How does a protein take hold of a surface where greasy side chains sit right beside charged ones? Covering hydrocarbon is usually favorable, but covering a charge means stripping away its water and offering something in return. That was the problem posed by a site spanning helix, strand and loop on 6,7-dimethyl-8-ribityllumazine synthase from Laribacter hongkongensis, an enzyme of riboflavin biosynthesis. Every structure and binding outcome here was computed, and none was measured.

The target had this sequence: MNPDIVNLESNLNGEGLRIGVVMARFNLPVCEGLRDACLDELLALGVEPTDITFVTVPGALEIPLALQAMAQNEDDSYDALVALGAVIRGETYHFELVSNEAGAALTRVGLDFDIPVANGVLTCDTDEQAEARMAEKGRDCARCAVEMANLQKAFYD

The starting binder was this nanobody: QVKLEESGGGLVQAGGSLRLSCAASERANRILFMAWFRQAPGAEREFVAVILWFSGTTYYADSVKGRFTISRDNAKVTVYLQMNNLKREDTAVYFCAVLILDDYTPLTNHNFYWGQGTQVTVSS

Predicted structure:
């Protein structure tokens, strides 16, 4: 190991972390699967129940504004944010528009407010594809949020 | 506004059992999880157990694993805490708590609602 290299190991310890979660209601069965897996994993990683905020919005395009409001909340500071949503391809360009705009806005919120945003917006061709992926994606978002919160704390501490 | 109605506390001898109940004045489909916390005199409130409402998955503090069981009755919108093999260290006020699904309301600092608490006293 080169002694001049700083090696920060991943940290999945959720204790003491405040997590904000915004879920879209469009494609609700998939979103509920994402939600259940995400909440289950946050608790499994040690995030305390009182440290989770959960809010819903109509669709994927509304998630970034709600997360921005959480990021700006001076009374309840979050260590990381999670977006949960599902966009299923239709016969029009609407799928690509929603998917691209939601993704870009989520990245923008994270960078503008210096807060990790885990992107759990599934984009799939069919309901069956989304249903097959929702549990793993929900868990992965929880892990991403916790790991990135801890990484950011390691840089700023 | 959610109301939580706790019951089942009391005085019990060490090694004994108690069952706490907490009914929520909310529709079951708006509950994300319900939990129990406790607060001993002079201590901070500490987590005891949580149940995810839709899946039924449970998590416990290490100090109560194997002795306490959280469960739910979806039709009554009620959570239970079965406490077995009680120890003096379990003496505390036990609080029921709930996280409610919010549809359109702007985010507030207090998404977690609390009951008034019920005393559990374990005598030697």
């Amino acid at each position: 190991m080169n002694p001049d290299i700083v090696n920060l190991e991943s940290n999945l310890n959720g204790e003491g972390l405040r997590i904000g979660v915004v879920m879209a209601r469009f494609n609700l069965p998939v979103c509920e699967g994402l939600r259940d897996a995400c909440l289950d994993e946050l608790l499994a990683l040690g995030v305390e129940p009182t440290d989770i905020t959960f809010v819903t919005v109509p669709g994927a395009l509304e998630i970034p504004l709600a997360l921005q409001a959480m990021a700006q909340n001076e009374d309840d500071s979050y260590d990381a944010l999670v977006a949960l949503g599902a966009v299923i391809r239709g016969e029009t360009y609407h799928f690509e528009l929603v998917s691209n705009e939601a993704g870009a806005a989520l990245t923008r919120v994270g960078l503008d407010f210096d807060i990790p945003v885990a992107n759990g917006v599934l984009t799939c061709d069919t309901d069956e594809q989304a249903e097959a992926r929702m549990a793993e994606k929900g868990r992965d978002c929880a892990r991403c949020a916790v790991e990135m919160a801890n990484l950011q704390k390691a840089f700023y501490d | 506004q959610v109301k939580l109605e706790e019951s089942g506390g009391g005085l019990v001898q060490a090694g004994g059992s108690l069952r706490l109940s907490c009914a929520a004045s909310e529709r079951a489909n708006r509950i994300l999880f319900m939990a129990w916390f406790r607060q001993a005199p002079g201590a901070e409130r500490e987590f005891v157990a949580v149940i995810l409402w839709f899946s039924g998955t449970t998590y416990y503090a290490d100090s109560v694993k194997g002795r306490f069981t959280i469960s739910r009755d979806n039709a009554k919108v009620t959570v239970y805490l079965q406490m077995n093999n009680l120890k003096r260290e379990d003496t505390a006020v036990y609080f029921c708590a709930v996280l409610i699904l919010d549809d359109y309301t702007p985010l507030t600092n207090h998404n977690f609602y609390w009951g008034q608490g019920t005393q559990v006293t374990v005598s030697s």

Residues are numbered sequentially along each chain, with no antibody numbering scheme. In the starting model, the binder's CDR1 and CDR2 loops covered the target's helical L39 and L43, its framework met the target loop at P49 and T50, and CDR3 reached a strand at target F54. Each candidate was made from, and compared with, the best design so far, which I will call the parent sequence.

The first candidate was T57→S + F112→W, and predicted affinity increased. In CDR2, threonine had only grazed target D40, whereas serine hydrogen-bonded to it. In CDR3, tryptophan lay against target P49 and T50 as phenylalanine had, perhaps covering them better with its broader ring. Binder F33 also gained contact with target L39, L43 and I52. Either change could have been responsible, and both entered the parent sequence.

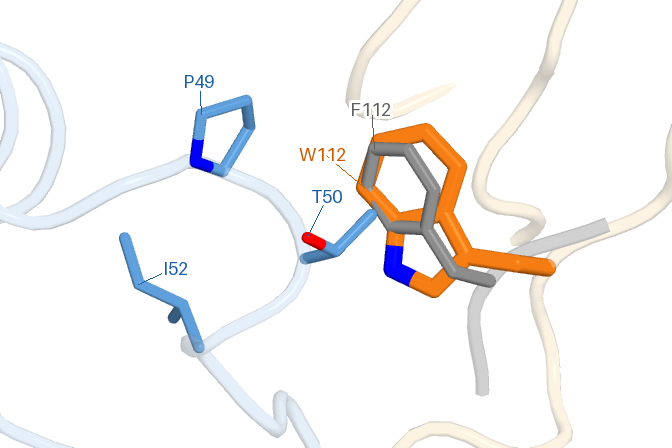
F112→W is shown beside target P49, T50 and I52, with the old side chain gray, the new one orange and target residues blue. The close-ups each come from a single predicted structure, whose polar contacts are dashed; the text follows the consensus of the predictions, so the two can differ.

Next came T108→L + N109→Q in CDR3, which was predicted to be neutral. Binder position 108 brushed target N73 either way. Glutamine lost the backbone hydrogen bond between binder N109 and target T53, suggesting that this bond contributed little.

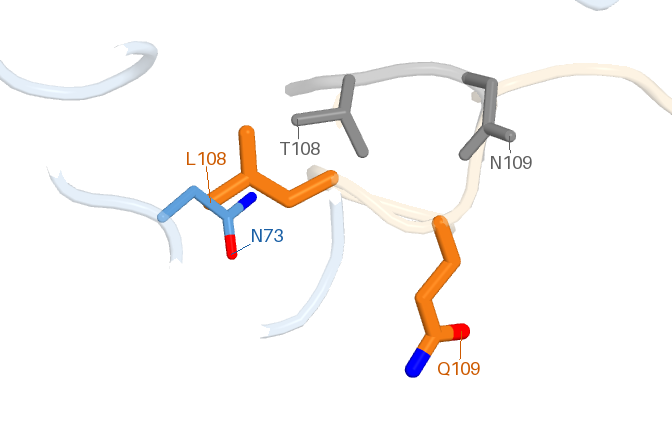
T108→L + N109→Q is shown near target N73, with the old binder laid onto the new pose.

L52→R + F54→Y, both in CDR2, was predicted to weaken binding severely. Binder L52 had nestled against target L39, D40 and L43, and the binder's F54 had leaned on target R35. The candidate could not be placed reliably, so there were no new contacts to read. A charged arginine may have suited the target's leucines poorly, although the tyrosine could also have contributed.

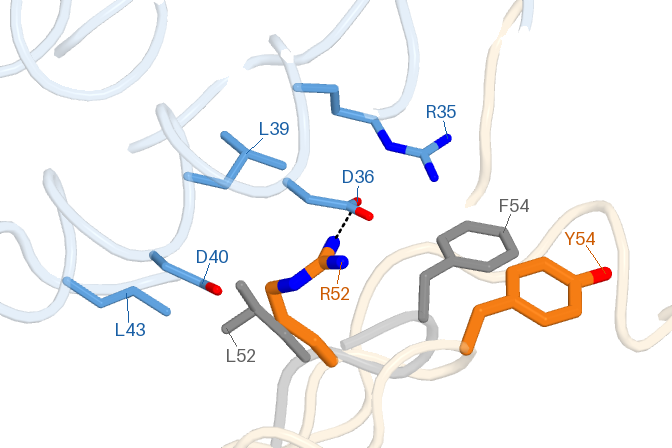
L52→R + F54→Y is shown with target R35, D36, L39, D40 and L43.

With L32→K + S57→L, predicted affinity decreased sharply. In the parent sequence, CDR1's L32 rested on target L39 and F54, while binder S57 hydrogen-bonded to target D40. No dependable complex emerged afterward. Plausibly the chemistry was mismatched at both places, with a charge facing hydrocarbon and hydrocarbon facing a charge.

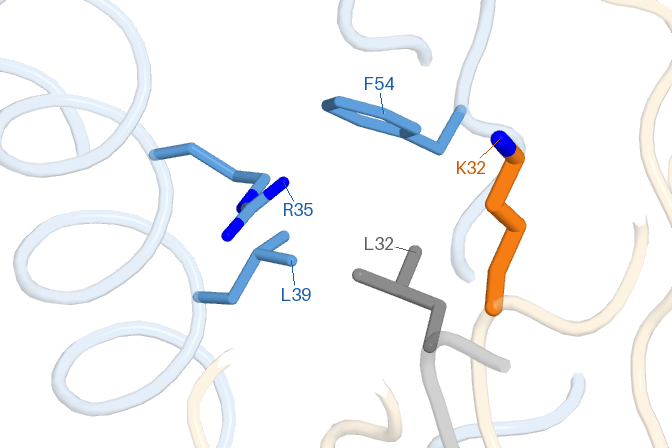
L32→K is shown with target R35, L39 and F54.

The pair Y59→F + N109→E was predicted to strengthen binding. Removing the hydroxyl in CDR2 removed hydrogen bonds to the side chain and backbone of target D40, yet the ring stayed against target D40, L43 and A44. Those bonds may not have repaid the cost of taking the hydroxyl out of water. In CDR3, glutamate traded a backbone hydrogen bond with target T53 for packing against it. Elsewhere, binder F47 gained target E48 and binder F33 lost target I52. Both changes were carried forward.

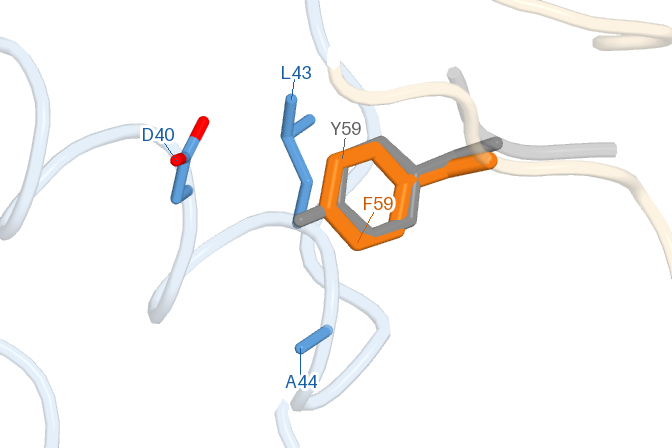
Y59→F is shown with target D40, L43 and A44.

T108→F + E109→H left predicted affinity about where it was. In CDR3, threonine had skimmed target V55, and phenylalanine merely skimmed target V55 and N73. Histidine lay against target D75 where glutamate had met target T53, and binder F47 lost target E48. The exchanges apparently balanced or mattered little, and the parent sequence stood.

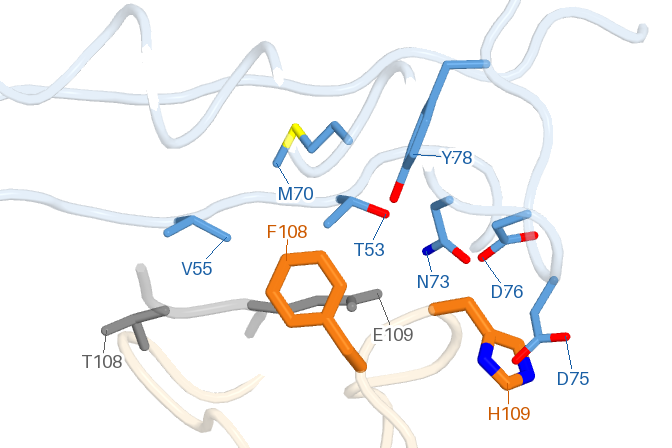
T108→F + E109→H is shown near target T53, V55, N73 and D75, with the old binder laid onto the new pose.

At the same positions, T108→E + E109→V was predicted to be deleterious. The new glutamate found no stable partner, and valine made only glancing contact with target T53 and V55. Looser packing may have mattered, but contact with target T53 had been lost before without penalty, so the contacts did not fully explain this result.

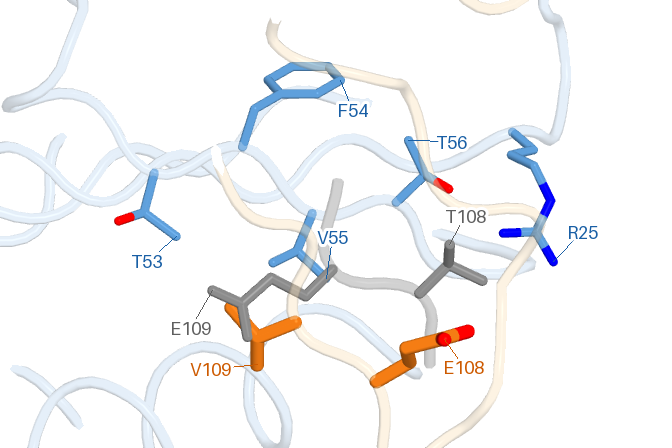
T108→E + E109→V is shown with target R25, T53, F54, V55 and T56.

F33→W + S55→I was predicted to diminish binding greatly. CDR1's F33 had sat against target L39 and L43, and CDR2's S55 had hydrogen-bonded to target D40. The modelling gave no trustworthy arrangement for this candidate. Tryptophan may have been too bulky beside the helix, and isoleucine had no hydroxyl to offer, but the effects could not be separated.

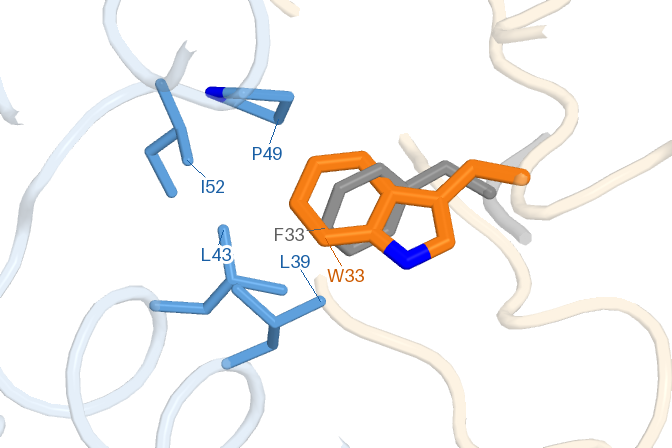
F33→W is shown with target L39, L43, P49 and I52.

For L52→R + L107→W, predicted affinity decreased steeply. The CDR2 arginine formed salt bridges with target D36 and D40, but gave up leucine's contact with target L39 and approached the like charge of target R35. Binder F54 lost that same R35, and binder S55 lost its bond to target D40. In CDR3, tryptophan reached target V57, L65 and A66, where leucine had only brushed target V55. The attractive new contacts apparently could not pay for the disruption along the helix.

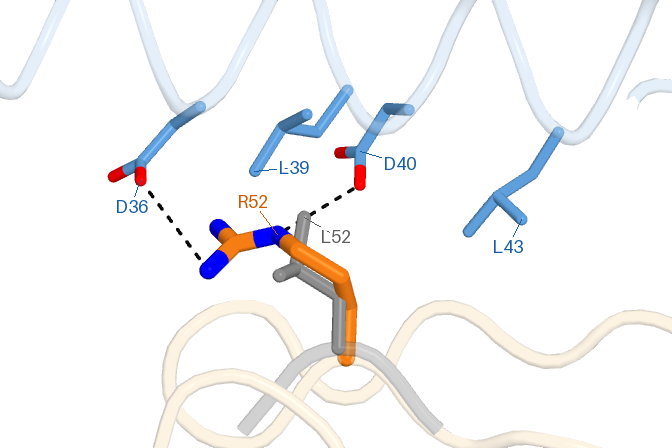
L52→R is shown with target D36, L39, D40 and L43.

Then came F54→S + L107→P, which was predicted to boost binding. The CDR2 phenylalanine had rested on target R35, whereas serine hydrogen-bonded to target R35 and D36. A hydroxyl can both donate and accept, which may suit such opposite charges. In CDR3, proline gave up a faint contact with target V55. The binder also shifted, parting its L32, F47 and L52 from target R35, E48 and D40, respectively. Neither change could take sole credit, and both joined the parent sequence.

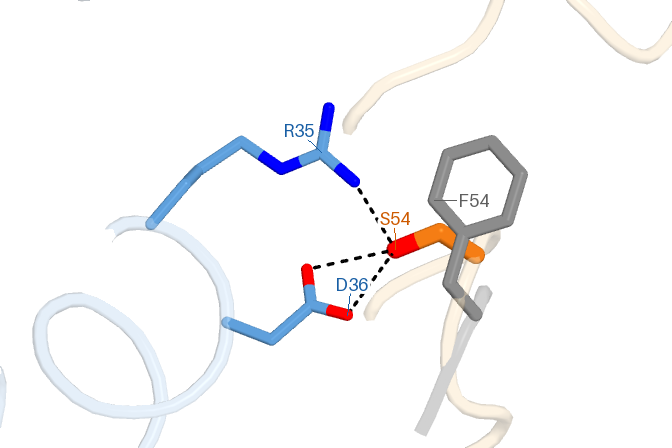
The binder's F54→S is shown with target R35 and D36.

Within CDR3, L101→A + Y104→N was predicted to be strongly deleterious. Alanine still touched target F54, but asparagine did not keep tyrosine's hold on target V55. The binder moved, bringing its L32 against target R35. The smaller side chains probably covered too little of the strand's hydrophobic surface.

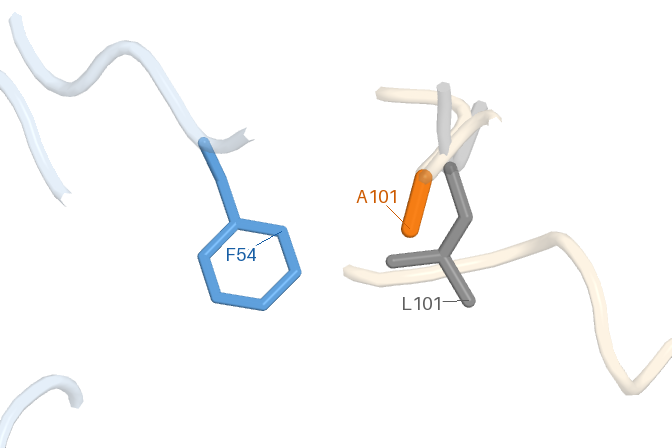
L101→A is shown with target F54.

In CDR2, L52→F + S54→N brought a large decrease in predicted affinity. Leucine had contacted target D36 and L39, while phenylalanine met target D36 and D40. Asparagine kept serine's hydrogen bond to target D36 but not the one to target R35. The pose shifted, and binder Y104 left target V55, so extra bulk at the helix may have unseated CDR3 as well.

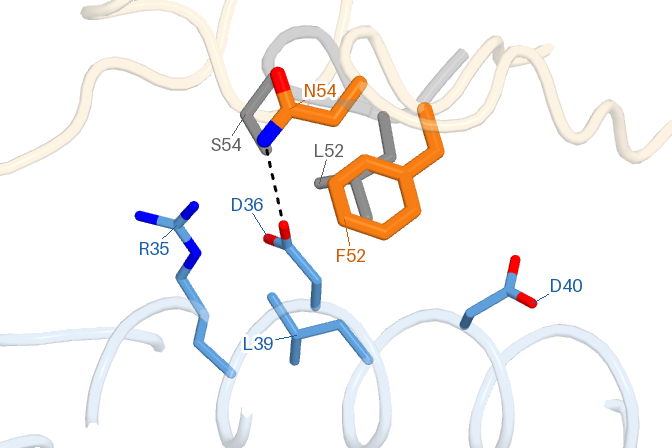
L52→F + S54→N is shown with target R35, D36, L39 and D40.

The candidate S54→F + S55→R was predicted to weaken binding. Restoring phenylalanine in CDR2 replaced the hydrogen bonds to target R35 and D36 with packing against R35. Binder S55 had simply touched target D36, whereas arginine bonded to that residue's backbone and formed a salt bridge with target D40. As the binder shifted, its L32 gained target R35 and its Y104 lost target V55. The salt bridge seemingly did not offset the losses.

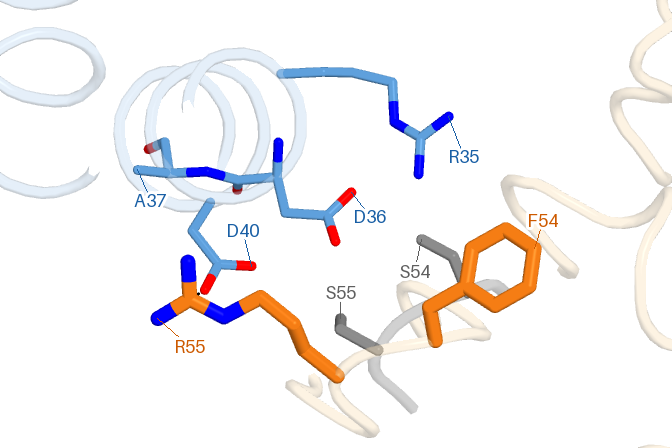
S54→F + S55→R is shown with target R35, D36, A37 and D40.

L52→R + H110→L was predicted to diminish binding drastically. Binder L52 had lain against target D36 and L39. CDR3's H110 had rested on target R18 and hydrogen-bonded both to it and to the backbone of target T50, bonds that a leucine side chain cannot make. No reliable placement was found. Since every candidate with arginine at binder position 52 had fared badly, the cost of losing histidine remained unclear.

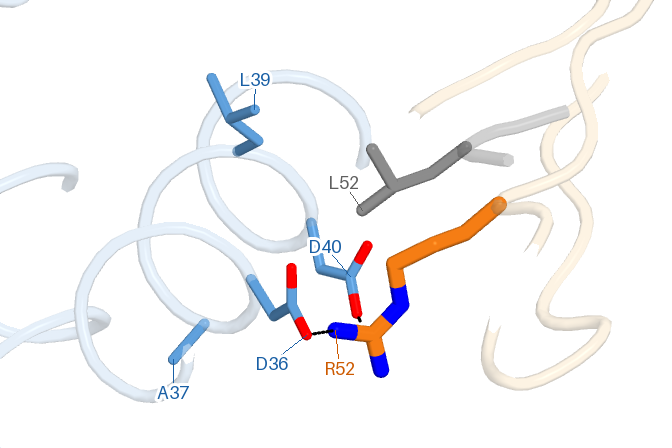
L52→R is shown with target D36, A37, L39 and D40.

With F59→I + H110→E, predicted affinity decreased markedly. The CDR2 ring had spanned target D40, L43 and A44, but isoleucine reached only L43. In CDR3, glutamate lost histidine's contacts with target R18 and T50 and found no lasting partner, despite a charge complementary to arginine. These losses apparently outweighed new contacts from binder P107 to target M70 and Y78, and from binder L32 to target R35.

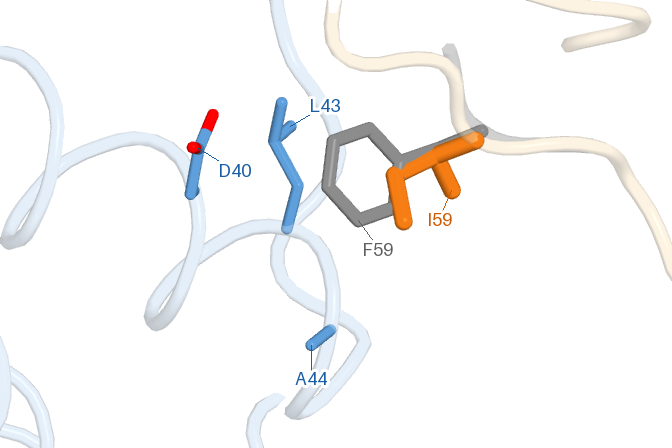
F59→I is shown with target D40, L43 and A44.

F59→Y + W112→Y was predicted to be deleterious. The CDR2 tyrosine recovered its hydrogen bonds to target D40, while the CDR3 tyrosine kept target T50 but lost P49. Binder F33 came away from target L39 and L43, binder L52 traded target D36 for D40, and binder L32 and F47 gained target R35 and E48. Hydrophobic coverage seemed to count for more here than added hydrogen bonds.

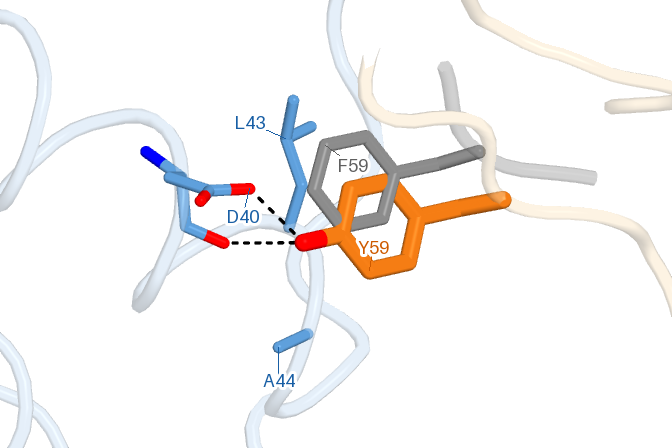
F59→Y is shown with target D40, L43 and A44.

The combination L32→W + L99→I was predicted to weaken binding greatly. CDR1's L32 had fitted against target L39 and F54, whereas CDR3's L99 had scarcely reached target I52. The new complex was too uncertain to interpret. Crowding by tryptophan was the likelier cause, though no candidate tested it alone.

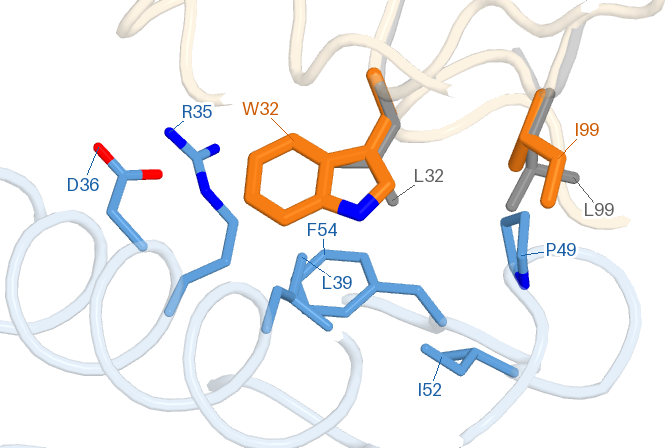
L32→W + L99→I is shown near target L39, I52 and F54, with the candidate laid onto the earlier design's pose.

S57→D + L99→K was predicted to be neutral. In CDR2, aspartate lost serine's hydrogen bond and sat against the like charge of target D40, and binder D62 also came near target E15. In CDR3, lysine stayed marginal, as leucine had been, brushing target I52 and F54. The contacts did not explain why the like charges were tolerated, and the parent sequence was kept.

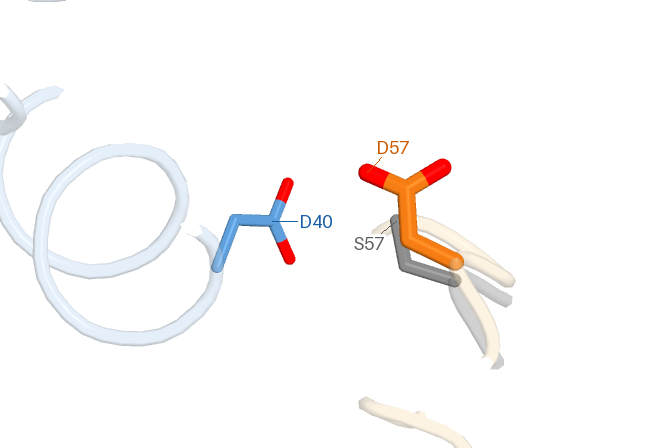
S57→D is shown with target D40.

The best design overall therefore carried F54→S + T57→S + Y59→F + L107→P + N109→E + F112→W. Its predicted affinity was far higher than that of the starting nanobody, and its interface was modelled with confidence.

This was its sequence: QVKLEESGGGLVQAGGSLRLSCAASERANRILFMAWFRQAPGAEREFVAVILWSSGSTFYADSVKGRFTISRDNAKVTVYLQMNNLKREDTAVYFCAVLILDDYTPPTEHNWYWGQGTQVTVSS

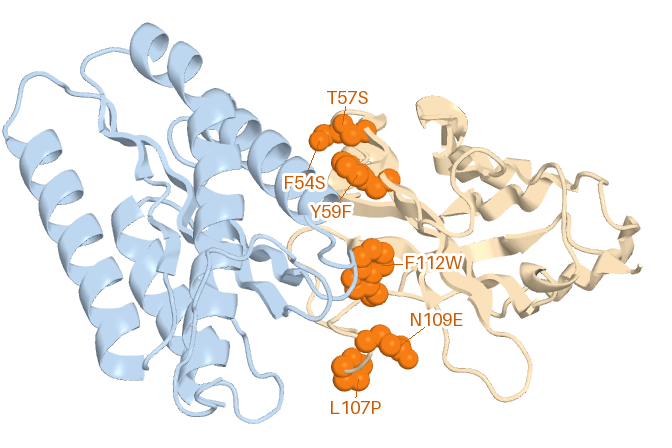
The whole final complex is shown with the target pale blue, the binder pale orange and the side chains that differ from the start as orange spheres.

So what did this target want from a binder? The predictions favored a closely fitted hydrophobic center. Binder L32, F33, V50, L52 and F59 covered the helix around target L39 and L43. Binder F37, F47, W112 and W114 supplied aromatic surfaces for target P49 and T50, while binder L101 and Y104 covered target F54 and V55.

Around that center, they favored well-placed polar groups: a small hydroxyl at binder position 54 for target R35 and D36, binder H110 for target R18 and T50, and binder D102 for target T56. Binder S57 bonded to target D40, though that bond appeared dispensable, and binder positions 99, 108 and 109 tolerated some variety.

Because the changes came in pairs, the lessons for single positions remained inferences. With that caution, the predictions argued against charge or extra bulk at binder positions 32 and 52, larger side chains at 33 and 55, and smaller ones in place of binder F59, L101, Y104 or W112. Above all, they favored preserving the hydrophobic fit over pursuing salt bridges to target D36 and D40.